# Reading a nanobody's interface with an SH2 domain protein

The starting design is a 117-residue nanobody that sits against a helix and neighboring loops of an SH2 domain-containing protein from catfish (Siluroidei).

Target sequence: MEELAMYHGAISKERAERILGATGRDGSFLIRDSETVPGSYCICVLCDQCVFTYRLFQVEGKVWKTETAPGVKERLFRNLQNLLAAYREPNQGIAMPLRFPVNNDQARRKKPHPLPRKHIPC

Starting nanobody: QLQLVESGGGLVQAGGSMRLSCAASGSISGKDFGWHRQAPGKQRELVAAIFPDGSHYDDSVKGRFTISRDNTKNTVYLQMNSLKVEDTAVYYCARIVQRGSRLNFYWGQGTQVTVSS

Predicted structure:
């Protein structure tokens, strides 16, 4: 996760929306920590002046998925890069394809390597 | 609506510096602003944004440009250093407003920046 240039870490939902909104370009996206579900992430994408947010999970420490609507078949990906690549294509069930990564320009940790971010569910 | 007037553009040689100003008709305290640019034949793109609690820069300008504000003068600035020919564009100041789930832009008229080699 922390190697990804578009991963912004623990920024708030509001900060992510301000950054994406400031781009003004549909398909601008970033990844952040979920504020409400410890150990999960959010993909945020700009479409038509609105930011759409999709919860992202790593299941059993091995595979990745996004939150799906009821009745929609779950998609599993072996790694996050495959997940992101799949959602770059049109008509994948999100409001806008992930076209333009918005990279983190804030201070970053050096990564000697990595201790996973673990949270105990409330 | 808050009116925005850009100034400070002009001709500059590559490697040079320039500061753009965006004068607002009222208070800028607590508000979000951006500098965007549009080169001929290209889409308008974000250069930098400033929020009450921080800023964000496009990769193409990070380390060379600095966005700042002076709330007492109701002015937002863009300091541009190490200018490149690729920075040639019309630069627009924008007020960024979130209304519910929507984000709206209110643009100034723009100021031309031309970087010669």
């Amino acid at each position: 996760m922390e190697e990804l240039a578009m991963y912004h870490g623990a920024i708030s939902k509001e900060r992510a929306e301000r950054i994406l909104g400031a781009t003004g370009r549909d398909g601008s996206f970033l990844i952040r920590d979920s504020e409400t579900v410890p150990g999960s992430y959010c993909i945020c994408v700009l479409c038509d002046q609105c930011v759409f947010t999709y919860r992202l999970f790593q299941v059993e420490g091995k595979v990745w998925k996004t939150e799906t609507a009821p009745g929609v078949k779950e998609r599993l990906f072996r790694n996050l890069q495959n997940l992101l690549a799949a959602y770059r294509e049109p008509n994948q069930g999100i409001a806008m394809p992930l076209r333009f990564p918005v990279n983190n320009d804030q201070a970053r940790r050096k990564k000697p390597h990595p201790l996973p971010r673990k949270h105990i569910p409330c | 609506q808050l009116q925005l007037v850009e100034s400070g553009g002009g001709l500059v040689q590559a490697g040079g510096s320039m500061r753009l100003s965006c004068a607002a008709s009222g208070s800028i305290s607590g508000k979000d602003f951006g500098w965007h640019r549009q080169a001929p034949g290209k889409q308008r793109e974000l250069v930098a944004a400033i929020f009450p609690d921080g800023s964000h820069y496009d990769d193409s300008v990070k380390g060379r440009f600095t966005i700042s504000r002076d709330n007492t003068k109701n002015t937002v600035y863009l300091q541009m250093n190490s200018l490149k020919v690729e920075d040639t564009a019309v630069y627009y100041c924008a007020r960024i407003v979130q209304r519910g789930s929507r984000l709206n832009f209110y643009w100034g008229q723009g100021t031309q920046v031309t970087v010669s080699s």

Every structure here is computed, and every binding outcome is a prediction drawn from a modeled interface rather than a measurement. Numbering runs sequentially along each chain, not by an antibody scheme, and residues are the nanobody's unless marked as the target's.

Along the helix, F51 rests on target R15, R18 and I19, H56 touches target I19, and D32 forms a salt bridge with target R18. H36, L46, I96 and F105 gather around target A22. To one side, Y57, D59 and K62 meet the loop carrying target N103 and D105, while the CDR3 residues R102 and L103 reach target Q49.

Each mutant is compared with its parent, the best design so far.

## CDR2 and its neighboring loops

What follows from changing H to Q at position 56, in CDR2?

Result: The mutant scores below the parent. Q56 still touches target I19 and adds a hydrogen bond to its backbone. Other polar contacts appear, but F51 loses its packing against target I19, as does D59 against target N103. Histidine's flat ring may support a fit that extra hydrogen bonds cannot replace.

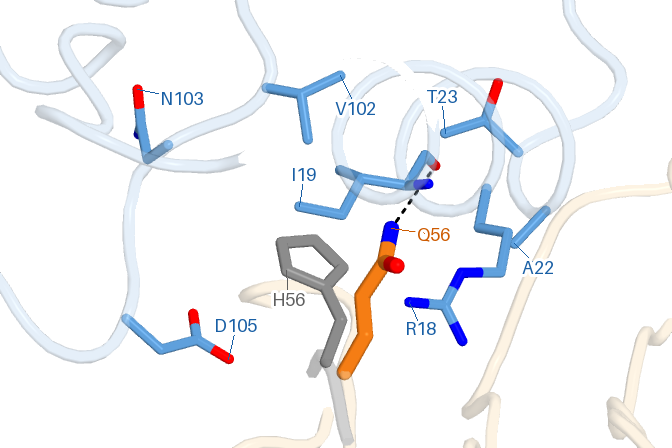
H to Q at position 56, with the old side chain gray, the new one orange, and target residues including I19 and D105 blue. These views use one predicted model apiece and draw its polar contacts as dashes; some don't hold up in repeat predictions, and the text doesn't count them.

What if H to Q at position 56 comes with S to Y at position 101, in CDR3?

Result: This mutant is far less likely to bind, by the model. In the parent, S101 only grazes target Q49, C50 and V51. The mutant cannot be placed reliably on the target, so no particular contact explains the drop.

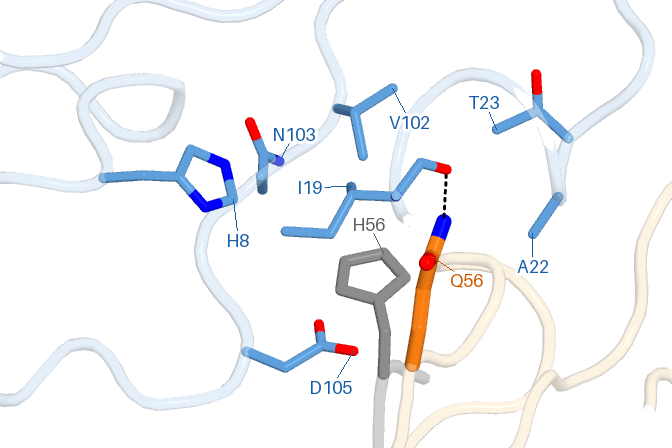
H to Q at position 56 in the double mutant, near target H8, I19 and D105.

How does the nanobody fare with D to W at position 32, in CDR1, and G to W at position 54, in CDR2?

Result: The pair is predicted to diminish binding sharply, and no dependable pose emerges. Tryptophan cannot reproduce the salt bridge from D32 to target R18, and it adds considerable bulk where G54 skims target R15. Either mutation could be responsible.

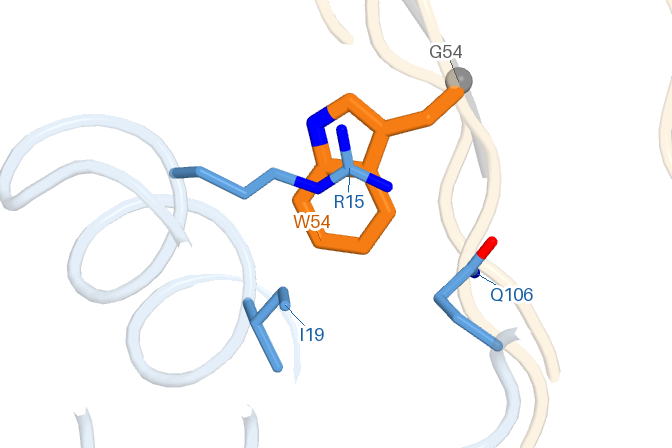
G to W at position 54, with the mutant laid onto the parent's pose beside target R15, I19 and Q106.

## CDR3 and the target helix

What does S to G at position 101 do?

Result: It is predicted to boost binding, and this mutant becomes the parent. Like serine, glycine only brushes target Q49, C50 and V51, but nearby L103 now packs against target Q49. The loop may settle differently, although the contacts of position 101 itself do not explain the gain.

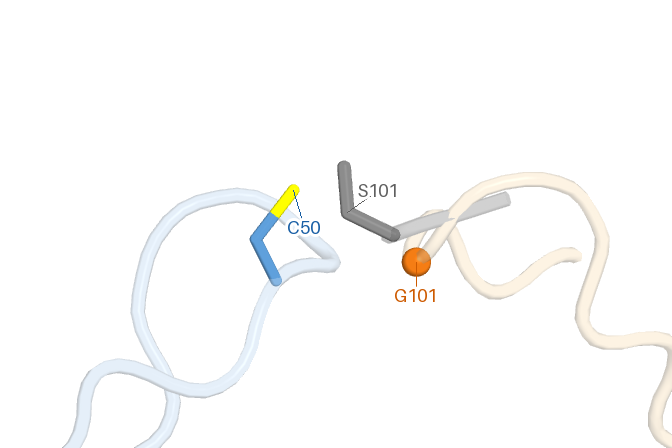
S to G at position 101, beside target C50.

How do F to Y at position 51, in CDR2, and I to L at position 96, in CDR3, perform together?

Result: The mutant scores far below the parent. Y51 keeps target R18 and I19 but loses target R15, while L96 touches target A22 as isoleucine does. The backbone hydrogen bond from S55 to target R15 disappears, along with L103's packing on target Q49. The added hydroxyl may fit poorly against the helix, but the two mutations are not tested separately.

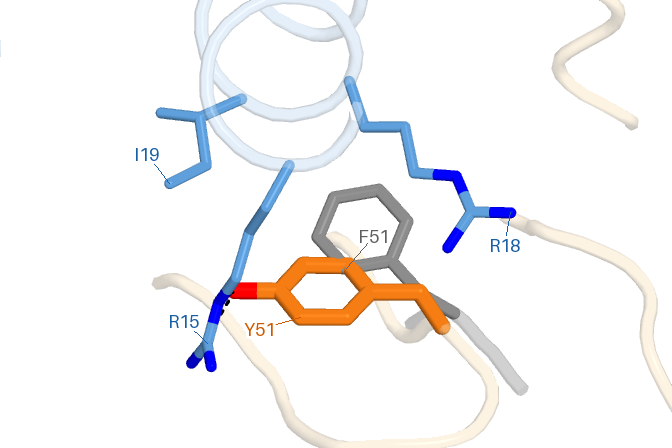
F to Y at position 51, against target R15, R18 and I19.

What comes of Y to W at position 57, in CDR2, with Q to H at position 98, in CDR3?

Result: Predicted binding is about unchanged, so the parent stays. W57 retains the backbone hydrogen bond to target D105 and adds packing there. H98 exchanges a hydrogen bond to target E17 for packing against target R18, and F51 gains target A22. These changes may offset one another.

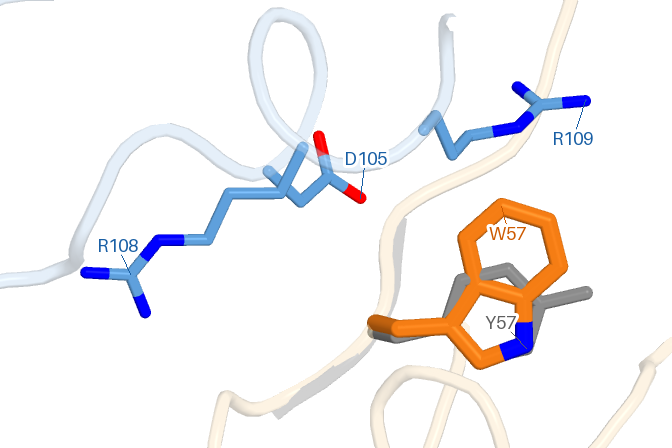
Y to W at position 57, near target D105, R108 and R109.

## Around target R15, R18 and G21

Does S to D at position 55, in CDR2, shift the prediction?

Result: The mutant scores about level with the parent and is set aside. The hydrogen bond to target R15 survives, as might be expected of one made by the nanobody's backbone. The new negative charge lies near the acidic target D105, a possible cost, while H56 gains a hydrogen bond to that same residue.

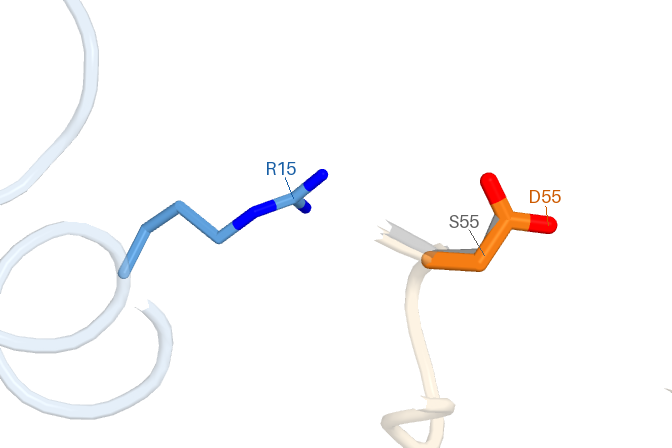
S to D at position 55, beside target R15.

What about S to T at position 55 together with F to T at position 105, in CDR3?

Result: By the model, this mutant is more likely to bind, and both mutations are carried forward. T55 keeps the backbone bond to target R15. T105 gives up phenylalanine's packing against target A22 and G24 and only just reaches target G21. Meanwhile, I96 settles against target G21 and N104 hydrogen-bonds to target Q49. A smaller residue may let CDR3 reseat, but neither mutation can be credited alone.

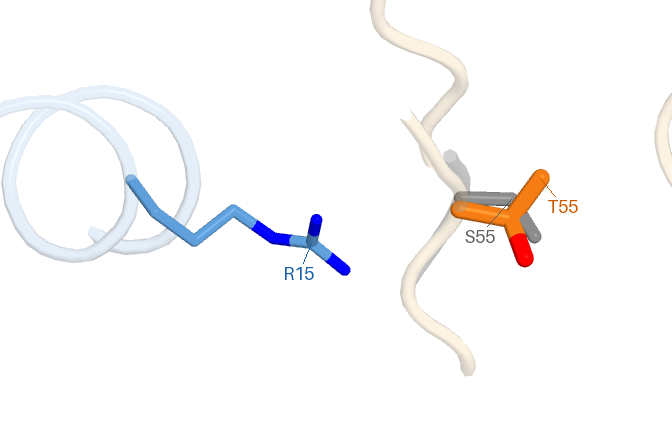
S to T at position 55, beside target R15.

How does L to F at position 103, in CDR3, compare?

Result: It scores above the parent and takes its place. Leucine contacts target G21 and Q49, whereas phenylalanine also covers target E17 and R18, keeping the backbone-to-backbone bond with target Q49. R102 gains a salt bridge with target D48, although several other hydrogen bonds to target Q49 go, as does I96's contact with target G21. The broad ring probably suits the surface left open by that glycine and the long side chains around it.

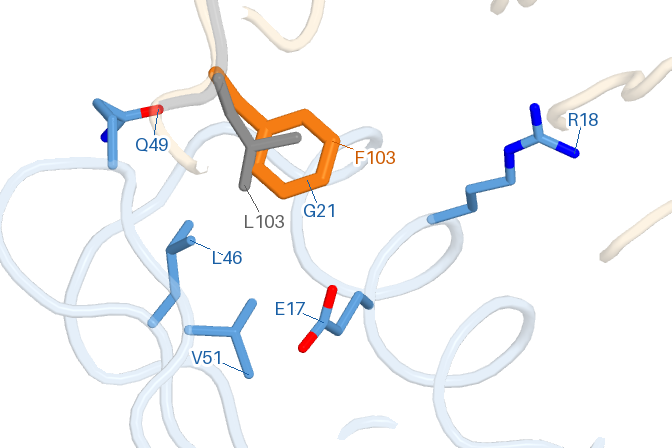
L to F at position 103, among target E17, R18, G21 and Q49.

What is the effect of D to E at position 53, in CDR2?

Result: The mutant is about as likely to bind as the parent, by the model, and is not kept. In this parent, D53 has only glancing contact with target R15 and R18, while the longer glutamate forms a salt bridge with target R18. F51 trades target R15 for target A22. The bridge may add little because D32 already pairs with that arginine.

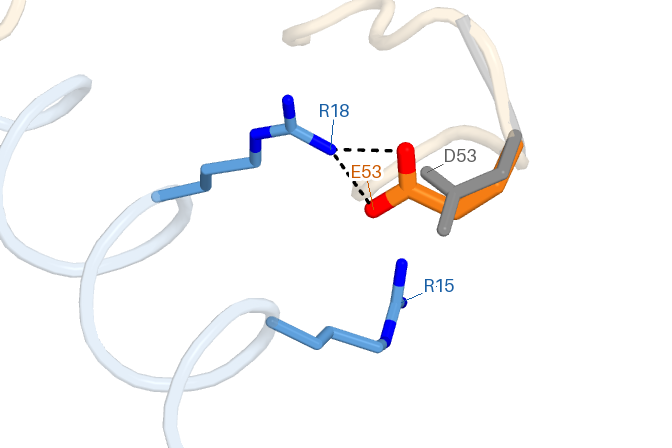
D to E at position 53, near target R15 and R18.

## Between target I19 and D105

How does the prediction respond to H to N at position 56?

Result: The mutation is predicted to diminish binding. H56 in this parent touches both target I19 and D105, but N56 keeps only the first. Despite new contacts from F51 and R102, the smaller amide seems a poor substitute for a ring spanning helix and loop.

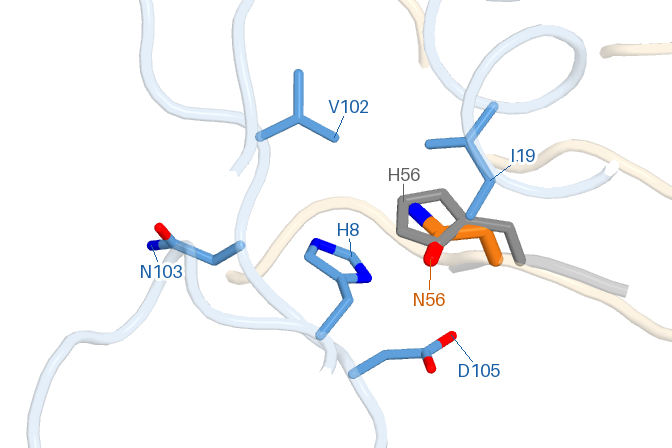
H to N at position 56, near target I19, V102 and D105.

And H to R at position 56?

Result: This mutant scores below the parent. R56 touches target I19, hydrogen-bonds to the backbone of target N103 and forms a salt bridge with target D105. However, D32 loses its packing against target R18, and T55 its bond to target R15. Arginine's charge suits the site, but as with glutamine and asparagine, its shape may fit less well than histidine's.

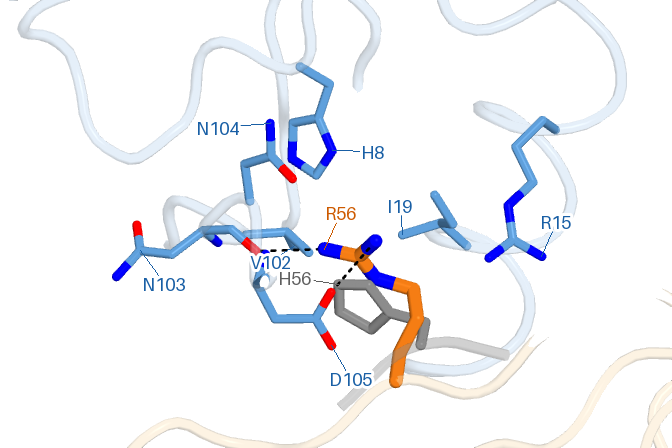
H to R at position 56, near target I19, N103 and D105.

## The helix and its flanking loops

What happens with F to Q at position 51 and R to N at position 102?

Result: Binding is far less likely, by the model. Q51 hydrogen-bonds to target R15 and the backbone of target R18, but gives up the ring's packing against target R15 and I19. N102 loses the salt bridge with target D48 and scarcely reaches target Q49 and C50. Two parts of the interface change at once, so their shares of the loss are unknown.

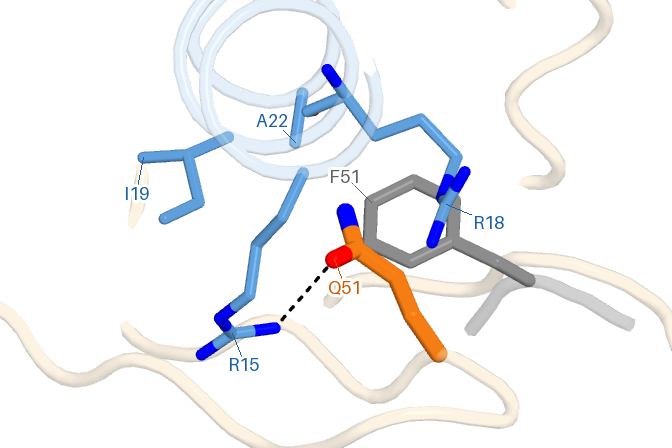
F to Q at position 51, against target R15, R18, I19 and A22.

Where does a mutant with G to Y at position 101 and N to H at position 104 rank?

Result: It scores roughly even with the parent, which is retained. Y101 only grazes target Q49, C50 and V51, and neither residue at position 104 holds a lasting contact. D32 loses its packing against target R18. In this setting, at least, position 101 does not have to be small.

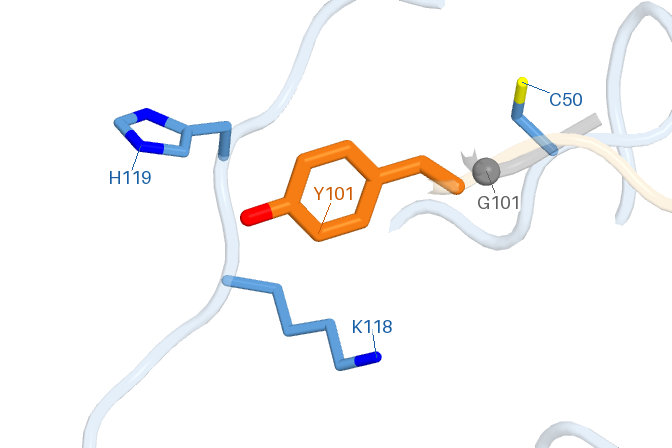
G to Y at position 101, with target C50, K118 and H119.

What does Y to N at position 57 bring?

Result: Predicted binding holds about steady, and the parent stays. N57 makes the same backbone hydrogen bond to target D105 as tyrosine and tryptophan do, suggesting that the main chain matters more here than the side chain.

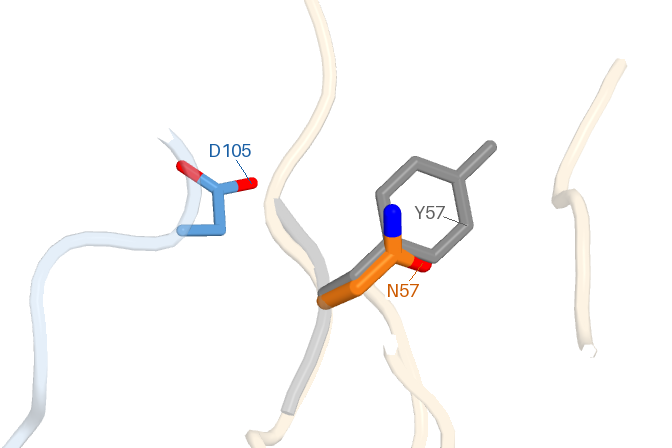
Y to N at position 57, beside target D105.

How does I to H at position 96 fare?

Result: The mutant scores close to the parent and is not adopted. Histidine rests on target A22 as isoleucine does. R102 and F103 gain hydrogen bonds to target Q49, D53 takes over from T55 in bonding to target R15, and D32 loses packing against target R18. These exchanges appear to balance.

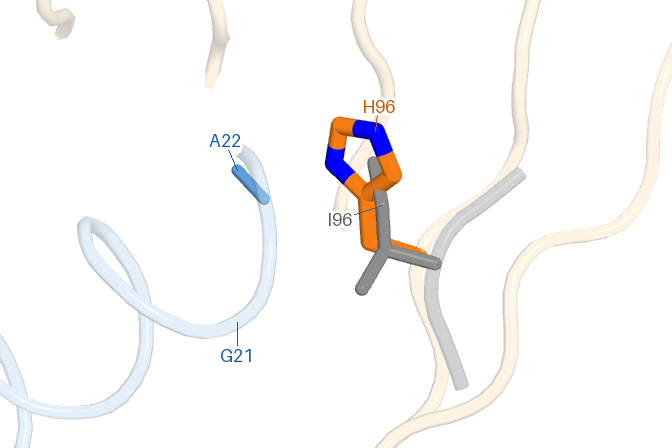
I to H at position 96, beside target G21 and A22.

## The whole interface

The best design in the series carries S to T at position 55, S to G at position 101, L to F at position 103 and F to T at position 105. It scores far above the starting design, and its interface is predicted with confidence.

Final nanobody: QLQLVESGGGLVQAGGSMRLSCAASGSISGKDFGWHRQAPGKQRELVAAIFPDGTHYDDSVKGRFTISRDNTKNTVYLQMNSLKVEDTAVYYCARIVQRGGRFNTYWGQGTQVTVSS

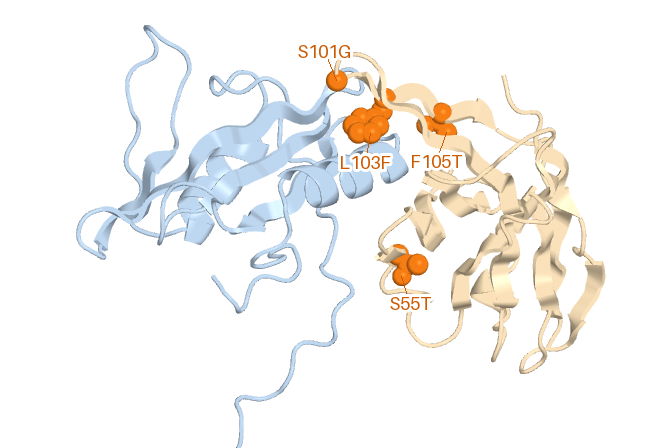
The final complex, with the target pale blue, the nanobody pale orange and the side chains that differ from the start as orange spheres.

The predictions favor rings laid against the target helix: F103 over target E17, R18 and G21, H56 between target I19 and D105, and probably F51 across target R15, R18 and I19. The favored design also pairs charges, D32 with target R18 and R102 with target D48, although positions 32, 51 and 102 are changed only in double mutants. H36, L46 and I96 surround target A22, and histidine serves about equally well at position 96.

Positions 55 and 57 bond through their backbones and tolerate varied side chains. Threonines at 55 and 105 are favored as a pair, and glycine is preferred to serine at 101 without appearing essential.

The predictions disfavor glutamine, asparagine or arginine at 56, tryptophans together at 32 and 54, and both double mutants that replace F51. On this surface, an added hydrogen bond or salt bridge does not reliably improve predicted binding, especially when packing against the helix is lost in exchange.